The target is DNA mismatch repair protein MutT from Deinococcus, possibly a single domain of it.

Target sequence: MQRVRAILIEKDHVALIHREKMLEGAPVQYYVFPGGGIEAGETPEEGVRREILEELGLEIEVSSLFAELHGQSHEGFFVCKVRGGTFGTGQGPEFSGLGNGTYTPVWVPLSRLADLPVLPEAVKTRLLETHF
Starting nanobody (the binder): QVQLVESGGGLVQPRGSLRLSCAASGFTLKNSLVSWYRQAPGKEREMVSTIFFLSGSTNYSDSVKGRFTISRDNAKNTVYLHMNSLKPEDTAVYYCNAIDQDRFPWGQGTQVTVSS

Co-folded model of the target and the binder:
């Protein structure tokens, strides 16, 4: 497993990252689950805790593996619970190698997910089918 | 190697039809949002249509609604743009793009020219 992401649900809202960027002069927007690459010597749970603190400013408890994808990398999606911190106080990758655009943590109502460009679609679909 | 290849462009008379294809190789479109964009000379690239490859859910810009249809073929790892009732203002280079979380491949483009 090379990458990890969090499924964080609070009061029928899921924590996502809203991405807006210009690609070849065209505006592109979509949503992803917060997370990133596992560092050397980390377990998947340690990686997701570190990434969520960095991206969202939240302390979390990792509960269970929700989904795994085998695309360009092996990626795990973990159900997590908020235990502390203040949402939106993390350091986004705005200054990192992600290029131009914005990177905004948001709480999205589960009722709106079907109509939003949330990626990867397989995880969005499973989330919509799952009662929390 | 990850690649998108557009095809099917050409010269067509007004009110004519064309089908564009966007074939992916080196990766699957399964979990991608795939879009057609177009760029006319001197203009910025604009969205034409999008499709979620897995579900087949689609969206269209207002300028093409009712005239263009986006579709996919899972077995061929390909997205199509069926263009009907073509107008001179549809003249552009058409590009496909796939968004797979952190990956954003573009094709090379295919020219569509609608004679005036």
């Amino acid at each position: 497993m090379q990458r990890v992401r969090a499924i964080l649900i609070e009061k029928d809202h899921v924590a996502l990252i809203h991405r807006e960027k210009m690609l070849e002069g065209a505006p592109v927007q979509y949503y992803v689950f917060p997370g990133g690459g596992i560092e050397a010597g980390e377990t998947p749970e340690e990686g997701v805790r570190r990434e969520i603190l960095e991206e969202l400013g939240l302390e979390i408890e990792v509960s269970s593996l929700f989904a795994e994808l085998h695309g360009q990398s092996h990626e795990g999606f973990f159900v997590c619970k908020v235990r502390g911190g203040t949402f939106g106080t993390g350091q986004g990758p705005e200054f990192s190698g992600l290029g131009n655009g914005t990177y905004t943590p948001v709480w999205v109502p589960l009722s709106r997910l079907a109509d939003l460009p949330v990626l990867p679609e397989a995880v969005k679909t499973r989330l919509l089918e799952t009662h929390f | 190697q990850v690649q998108l290849v557009e095809s099917g462009g050409g010269l067509v008379q007004p009110r004519g039809s064309l089908r564009l294809s966007c074939a992916a190789s080196g990766f699957t479109l399964k979990n991608s949002l795939v879009s057609w964009y177009r760029q006319a000379p001197g203009k910025e690239r604009e969205m034409v249509s999008t499709i979620f490859f897995l579900s087949g859910s689609t969206n269209y810009s207002d300028s093409v609604k009712g005239r263009f249809t986006i579709s996919r073929d899972n077995a061929k790892n390909t997205v199509y743009l069926h263009m009907n009732s073509l107008k001179p203002e549809d003249t552009a280079v058409y590009y496909c793009n796939a968004i797979d979380q952190d990956r954003f491949p573009w094709g090379q483009g295919t020219q569509v020219t609608v004679s005036s």

The structures and effects described here are computed by a structural model; they are likely, but none has been verified by measurement.

The first step made three changes to the binder: Phe53 to Trp and Ser57 to Lys in CDR2, and Asp102 to Tyr in CDR3. Together they gave a better predicted binder, and all three were carried into the baseline. Phe53 had made only slight contact with the target's Glu121, whereas Trp53 formed a backbone hydrogen bond to it. Ser57 had no steady partner; Lys57 reached Ala114 and formed a salt bridge with Asp115, a sensible pairing of opposite charges. Asp102 gave up salt bridges with the target's Arg3 and Arg5, but Tyr102 lay against Arg3 and hydrogen-bonded to Arg5 and Glu75. The step does not show which change mattered most.

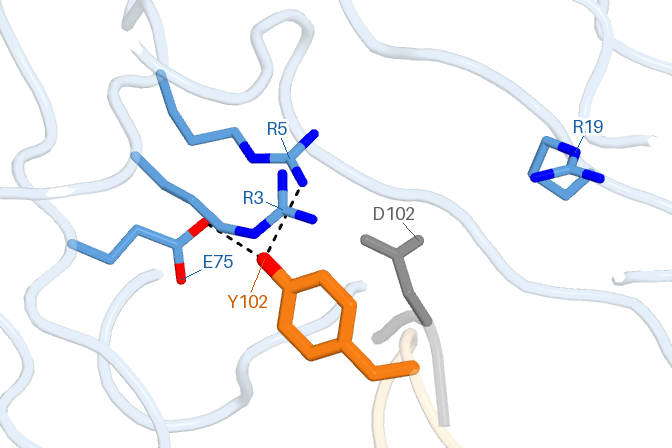
Close-up of Asp102 to Tyr, old side chain gray and new one orange, with the target's Arg3, Arg5, Arg19 and Glu75 in blue. Each close-up shows one of several predicted models, with close polar atoms joined by dashes; the text counts only contacts that most of the models share.

The second step changed two CDR3 residues, Gln101 to Leu and Phe104 to Tyr. The pair was expected to hurt badly, and the baseline stayed as it was. Before the change, Gln101 rested on the target's Val32 and Leu119, and Phe104 covered Lys21, Leu23 and Tyr30. The model did not settle on a trustworthy placement for the variant, so there are no new contacts to explain the loss or to divide it between the two changes.

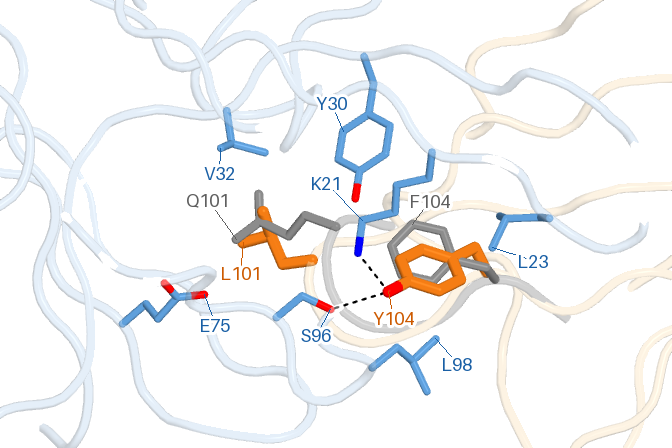
Close-up of Gln101 to Leu and Phe104 to Tyr, with target residues including Lys21, Leu23, Tyr30, Val32 and Glu75.

Next came Asn31 to Asp in CDR1, Phe52 to Tyr in CDR2 and Phe104 to Leu in CDR3. This trio was a poorer predicted binder than the baseline, and none of it was kept. Asp31 made only slight contacts, as Asn31 had. Tyr52 held on to the target's Glu121 but lost Leu116 and Pro117. Leu104 kept Tyr30 but lost Lys21 and Leu23, perhaps because it is smaller than Phe. Gln101 gained a hydrogen bond to Glu75, which evidently did not make up the difference. The three effects cannot be separated.

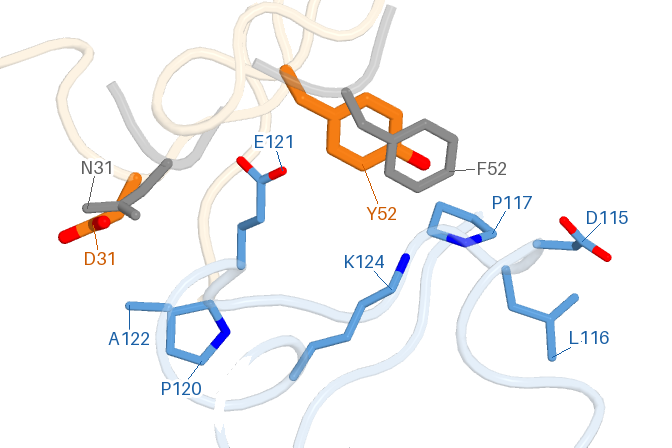
Close-up of Phe52 to Tyr and Asn31 to Asp, with target residues including Leu116, Pro117, Pro120, Glu121 and Ala122.

The fourth step made a single change in CDR2, Phe52 to Leu. It was expected to help, and Leu52 joined the baseline. The new side chain kept the target's Pro117 and Glu121 and gave up Leu116. Elsewhere, the binder's Leu33 now met Pro117, and its framework Tyr37 hydrogen-bonded to the backbone of Pro27. A plausible reading is that a smaller nonpolar residue at 52 let its neighbors sit closer.

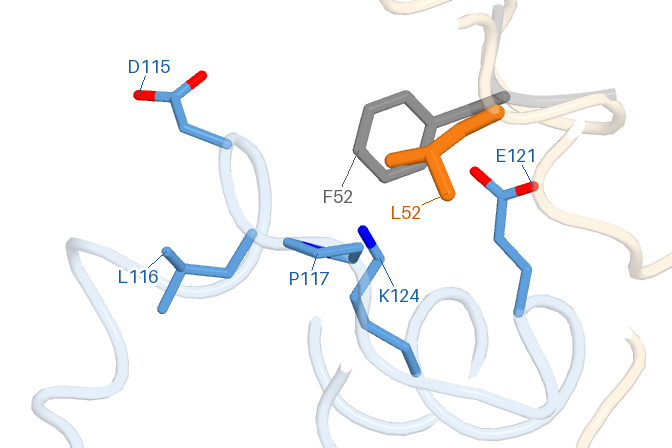
Close-up of Phe52 to Leu, with the target's Asp115, Leu116, Pro117, Glu121 and Lys124.

Step five combined Leu33 to Ile in CDR1 with Asp100 to Asn and Tyr102 to Leu in CDR3. The result was a much poorer predicted binder, and the baseline did not move. Leu33 had rested on the target's Pro117, Asp100 had only grazed Leu119, and Tyr102 had contacted Arg3 and Glu75 while hydrogen-bonding to Arg5 and Glu75. Leu102 cannot make those side-chain hydrogen bonds, which may have contributed. With no reliable placement for the variant, though, the blame cannot be assigned.

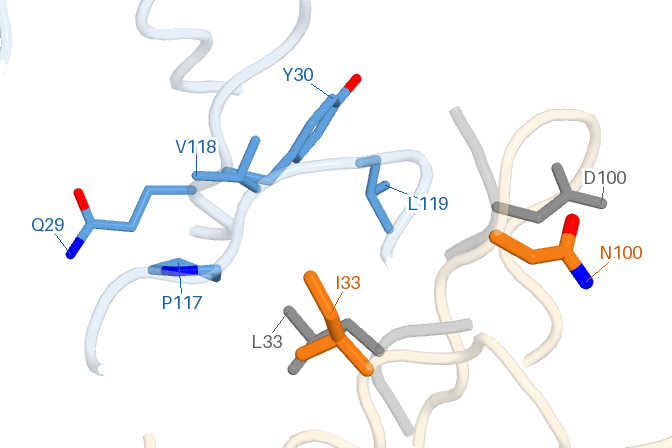
Close-up of Leu33 to Ile and Asp100 to Asn, with the target's Gln29, Tyr30, Pro117, Val118 and Leu119.

The sixth step changed Ser32 to Phe in CDR1. It was a better predicted binder, so Phe32 entered the baseline. Ser32 had made slight contact with the target's Leu119 and Glu121; Phe32 had no steady contact at all. The contacts therefore do not explain the gain.

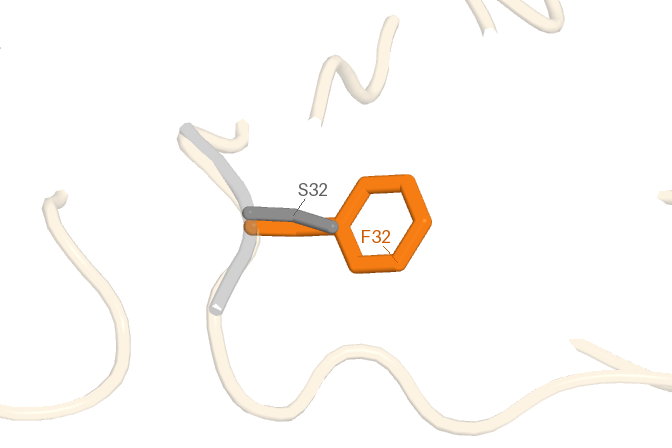
Close-up of Ser32 to Phe, with no target residue close enough to be drawn.

In step seven, Leu52 became Gln in CDR2 and Ile99 became Thr in CDR3. The pair was expected to help, and both changes were adopted. Leu52 had lain against the target's Pro117 and Glu121; Gln52 instead hydrogen-bonded to Lys124 and to the backbone of Leu116, as its polar side chain allows. Thr99 lost Ile99's contact with Tyr30 and kept only a light one with Leu119. Meanwhile, Gln101 gained a hydrogen bond to Arg5 and contact with Tyr30. Whether one change or both produced the gain is unknown.

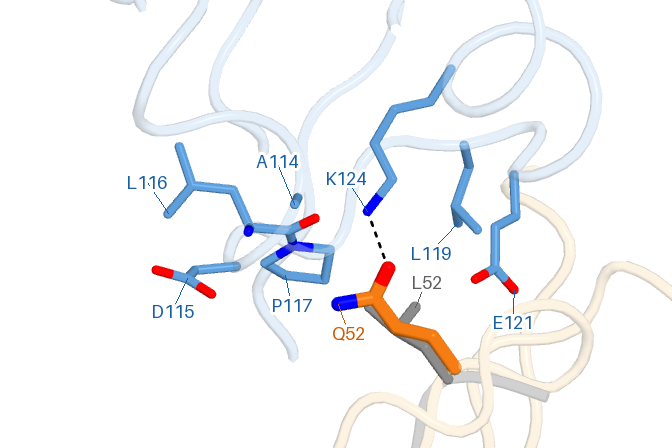
Close-up of Leu52 to Gln, with target residues including Asp115, Leu116, Pro117, Glu121 and Lys124.

Step eight tried Asn97 to Phe and Asp100 to Ser, both in CDR3. Compared with the baseline it was a poorer predicted binder, and neither change was kept. Asn97 had only brushed the target's Val28, while Phe97 made firm contact with Val28 and Leu23. Even so, the binder's Arg45 lost its contact with Glu24, and Gln101 lost its hydrogen bond to Arg5. Added nonpolar contact may have come at the expense of polar contacts nearby.

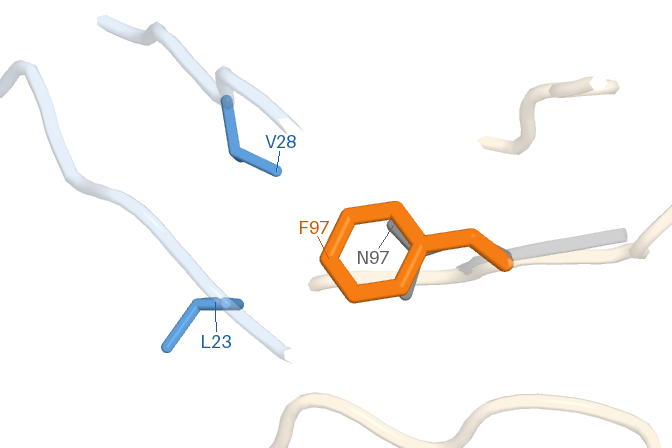
Close-up of Asn97 to Phe, with the target's Leu23 and Val28.

The ninth step changed Lys57 to Arg in CDR2, and Tyr102 to Leu and Phe104 to Tyr in CDR3. It was expected to hurt badly, so the baseline was retained. Arg57 preserved the salt bridge with the target's Asp115 and added contacts with Ala114. Tyr104 kept most of Phe104's contacts, lost Val28 and hydrogen-bonded to Tyr30. The largest visible loss was at 102, where Leu kept Gln72 but lost Arg3, Glu75 and both hydrogen bonds. That is a likely contributor, though not an isolated one.

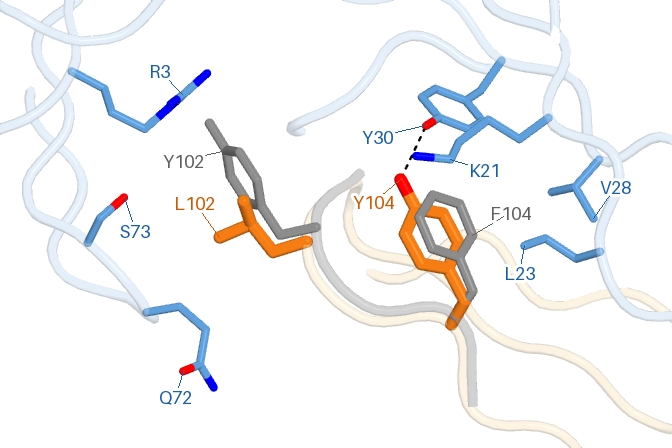
Close-up of Phe104 to Tyr and Tyr102 to Leu, with target residues including Arg3, Lys21, Leu23, Tyr30 and Gln72.

Step ten changed Phe104 to Ser, alone. This was a poorer predicted binder, and Phe104 stayed. Phe104 had covered the target's Lys21, Leu23, Val28 and Tyr30; Ser104 only grazed Leu23 and Val28. New hydrogen bonds from Asn31 and Gln52 did not compensate. A small polar side chain probably cannot fill the space left by a large nonpolar ring.

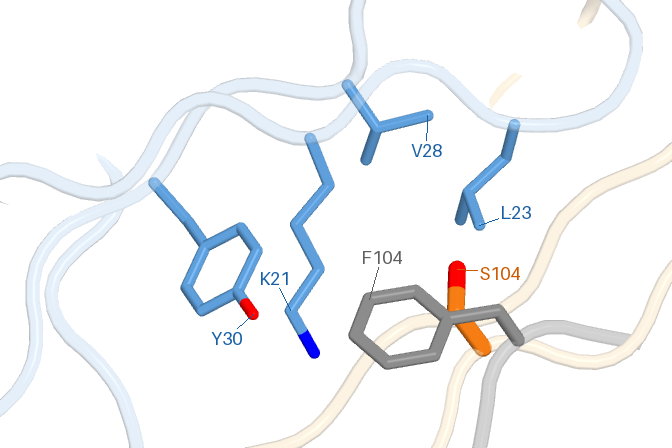
Close-up of Phe104 to Ser, with the target's Lys21, Leu23, Val28 and Tyr30.

The eleventh step changed Gln101 to Phe in CDR3. The variant was a far poorer predicted binder, and the baseline held. Phe101 actually touched more of the target, lying on Arg5, Tyr30, Val32 and Leu119. But Phe cannot replace Gln101's side-chain hydrogen bond to Arg5, and Tyr102 lost its own bond to Arg5 as well. Lost polar contact is a reasonable inference for the drop.

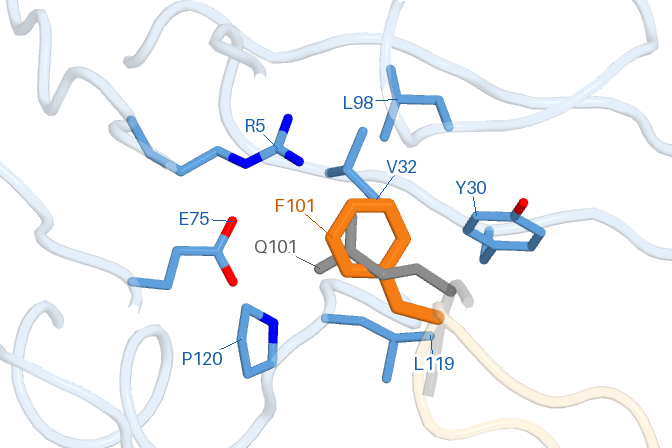
Close-up of Gln101 to Phe, with target residues including Arg5, Tyr30, Val32, Glu75 and Leu119.

In step twelve, Leu33 in CDR1 was changed to Trp. It was expected to hurt badly, and Leu33 was retained. Leu33 had rested on the target's Pro117. No dependable placement emerged with Trp33, so its contacts cannot be read; its much greater bulk is one possible cause.

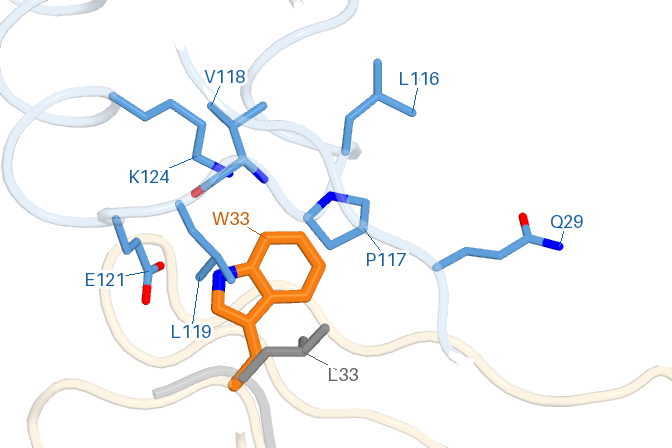
Close-up of Leu33 to Trp, the variant laid onto the earlier design's pose, with target residues including Leu116, Pro117, Leu119 and Glu121.

Step thirteen changed Leu54 to Ile in CDR2, and Gln101 to His and Tyr102 to Phe in CDR3. The trio was expected to make little difference, and the baseline was left unchanged. Ile54 repeated Leu54's contacts with the target's Glu121 and Ala122. His101 exchanged the hydrogen bond to Arg5 for one to Tyr30. Phe102 kept Arg3, Gln72 and Glu75 but, lacking a hydroxyl, lost its hydrogen bonds to Arg5 and Glu75. Gains and losses may have balanced out.

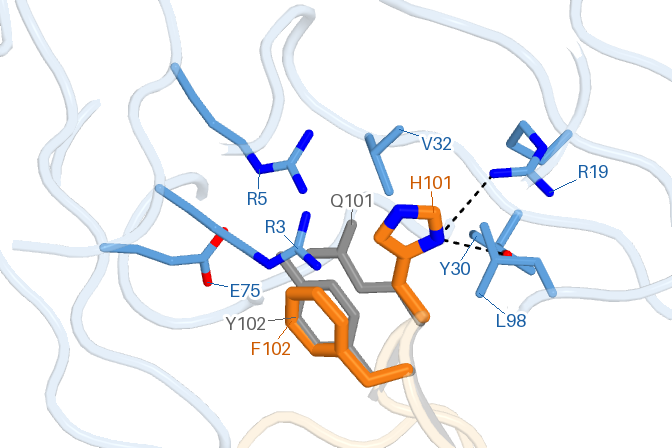
Close-up of Gln101 to His and Tyr102 to Phe, with target residues including Arg3, Arg5, Tyr30, Val32 and Glu75.

The fourteenth step paired Lys57 to Pro in CDR2 with Asp100 to Ser in CDR3. A much poorer predicted binder resulted, and neither change was kept. Lys57 had held the target's Asp115 by a salt bridge, which uncharged Pro cannot form; Asp100 had only grazed Gln72 and Leu119. The lost charge is a plausible cause, but the variant had no reliable placement and the changes were not separated.

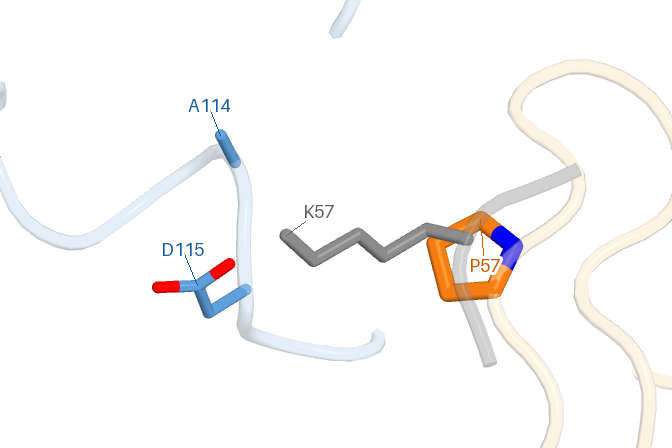
Close-up of Lys57 to Pro, with the target's Ala114 and Asp115.

Step fifteen changed Leu54 to Tyr in CDR2, and Thr99 to Arg and Phe104 to Asp in CDR3. It was expected to hurt badly, and the baseline stood. Leu54 had lain on the target's Glu121 and Ala122, Thr99 had grazed Leu119, and Phe104 had covered Lys21, Leu23, Val28 and Tyr30. A charged Asp is a poor substitute for a ring on that largely nonpolar patch. Still, the model gave no trustworthy arrangement, so each change's share is unknown.

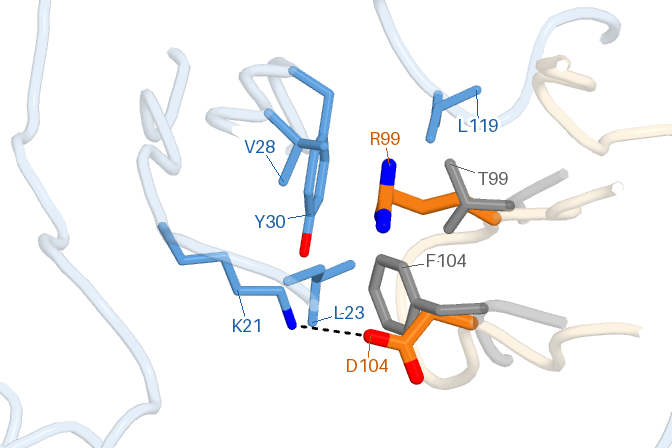
Close-up of Phe104 to Asp and Thr99 to Arg, with the target's Lys21, Leu23, Val28, Tyr30 and Leu119.

The sixteenth step changed Phe104 to Pro. Alone, it made a far poorer predicted binder, and Phe104 remained. Pro104 kept the target's Leu23 but lost Lys21, Val28 and Tyr30, while Gln101 and Tyr102 both lost their hydrogen bonds to Arg5. The smaller side chain probably covers too little of the patch.

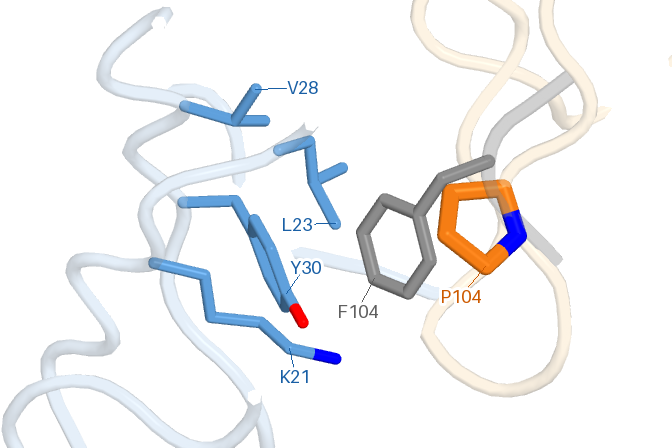
Close-up of Phe104 to Pro, with the target's Lys21, Leu23, Val28 and Tyr30.

Step seventeen changed Phe104 to Met. This too was a poorer predicted binder, and the baseline was kept. Met104 still met the target's Lys21, Leu23 and Tyr30 but lost Val28; Gln101 lost its hydrogen bond to Arg5, and the framework Trp106 lost Glu24. Met is nonpolar and fairly large, so the aromatic ring itself may matter here.

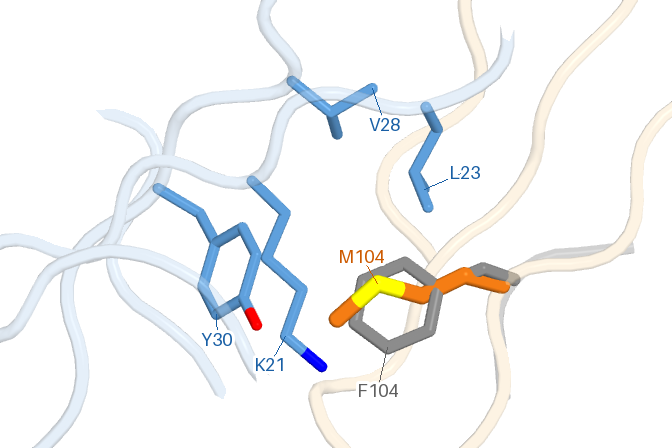
Close-up of Phe104 to Met, with the target's Lys21, Leu23, Val28 and Tyr30.

The best design was therefore the baseline reached at step seven, carrying Phe32, Gln52, Trp53, Lys57, Thr99 and Tyr102. It was a far better predicted binder than the starting nanobody.

Best design: QVQLVESGGGLVQPRGSLRLSCAASGFTLKNFLVSWYRQAPGKEREMVSTIQWLSGKTNYSDSVKGRFTISRDNAKNTVYLHMNSLKPEDTAVYYCNATDQYRFPWGQGTQVTVSS

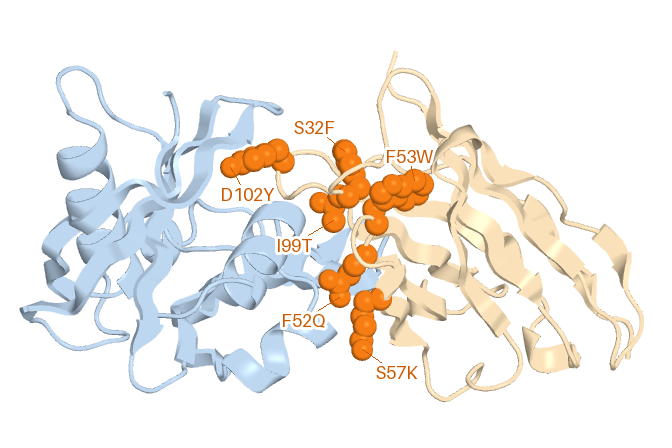
The whole final complex, target pale blue and binder pale orange, with the side chains that differ from the start shown as orange spheres.

What did this target want from a binder, as far as the predictions go? The clearest answer was at 104, where they favored Phe over the target's Lys21, Leu23, Val28 and Tyr30. Ser, Pro and Met each hurt on their own, and Tyr, Leu and Asp appeared only in combinations that lost.

At 101, a polar side chain able to hydrogen-bond was favored. Phe hurt badly alone, despite its wider contact, while His was tolerated within a neutral trio. At 102, an aromatic ring beside Arg3, Gln72 and Glu75 looked useful: Tyr arrived in a winning trio, Phe appeared in the neutral one, and Leu appeared only in losing combinations. The hydroxyl's value remains unsettled.

In CDR2, a positive charge at 57 suited Asp115, although Arg kept that salt bridge in a combination that still lost. At 52, Leu improved on Phe by itself, and Gln then came in with a further gain shared with Thr99. Leu or Ile at 54 appeared to serve equally well, alongside backbone hydrogen bonds to Glu121 from 53, 54 and 55.

In CDR1, Leu33 was best left alone, since Trp there hurt badly. Phe32 helped for reasons the contacts do not show. The predictions advise against trimming or replacing the ring at 104, putting bulk at 33, or trading the polar group at 101 for nonpolar surface. They also warn that more contact did not always mean a better predicted binder.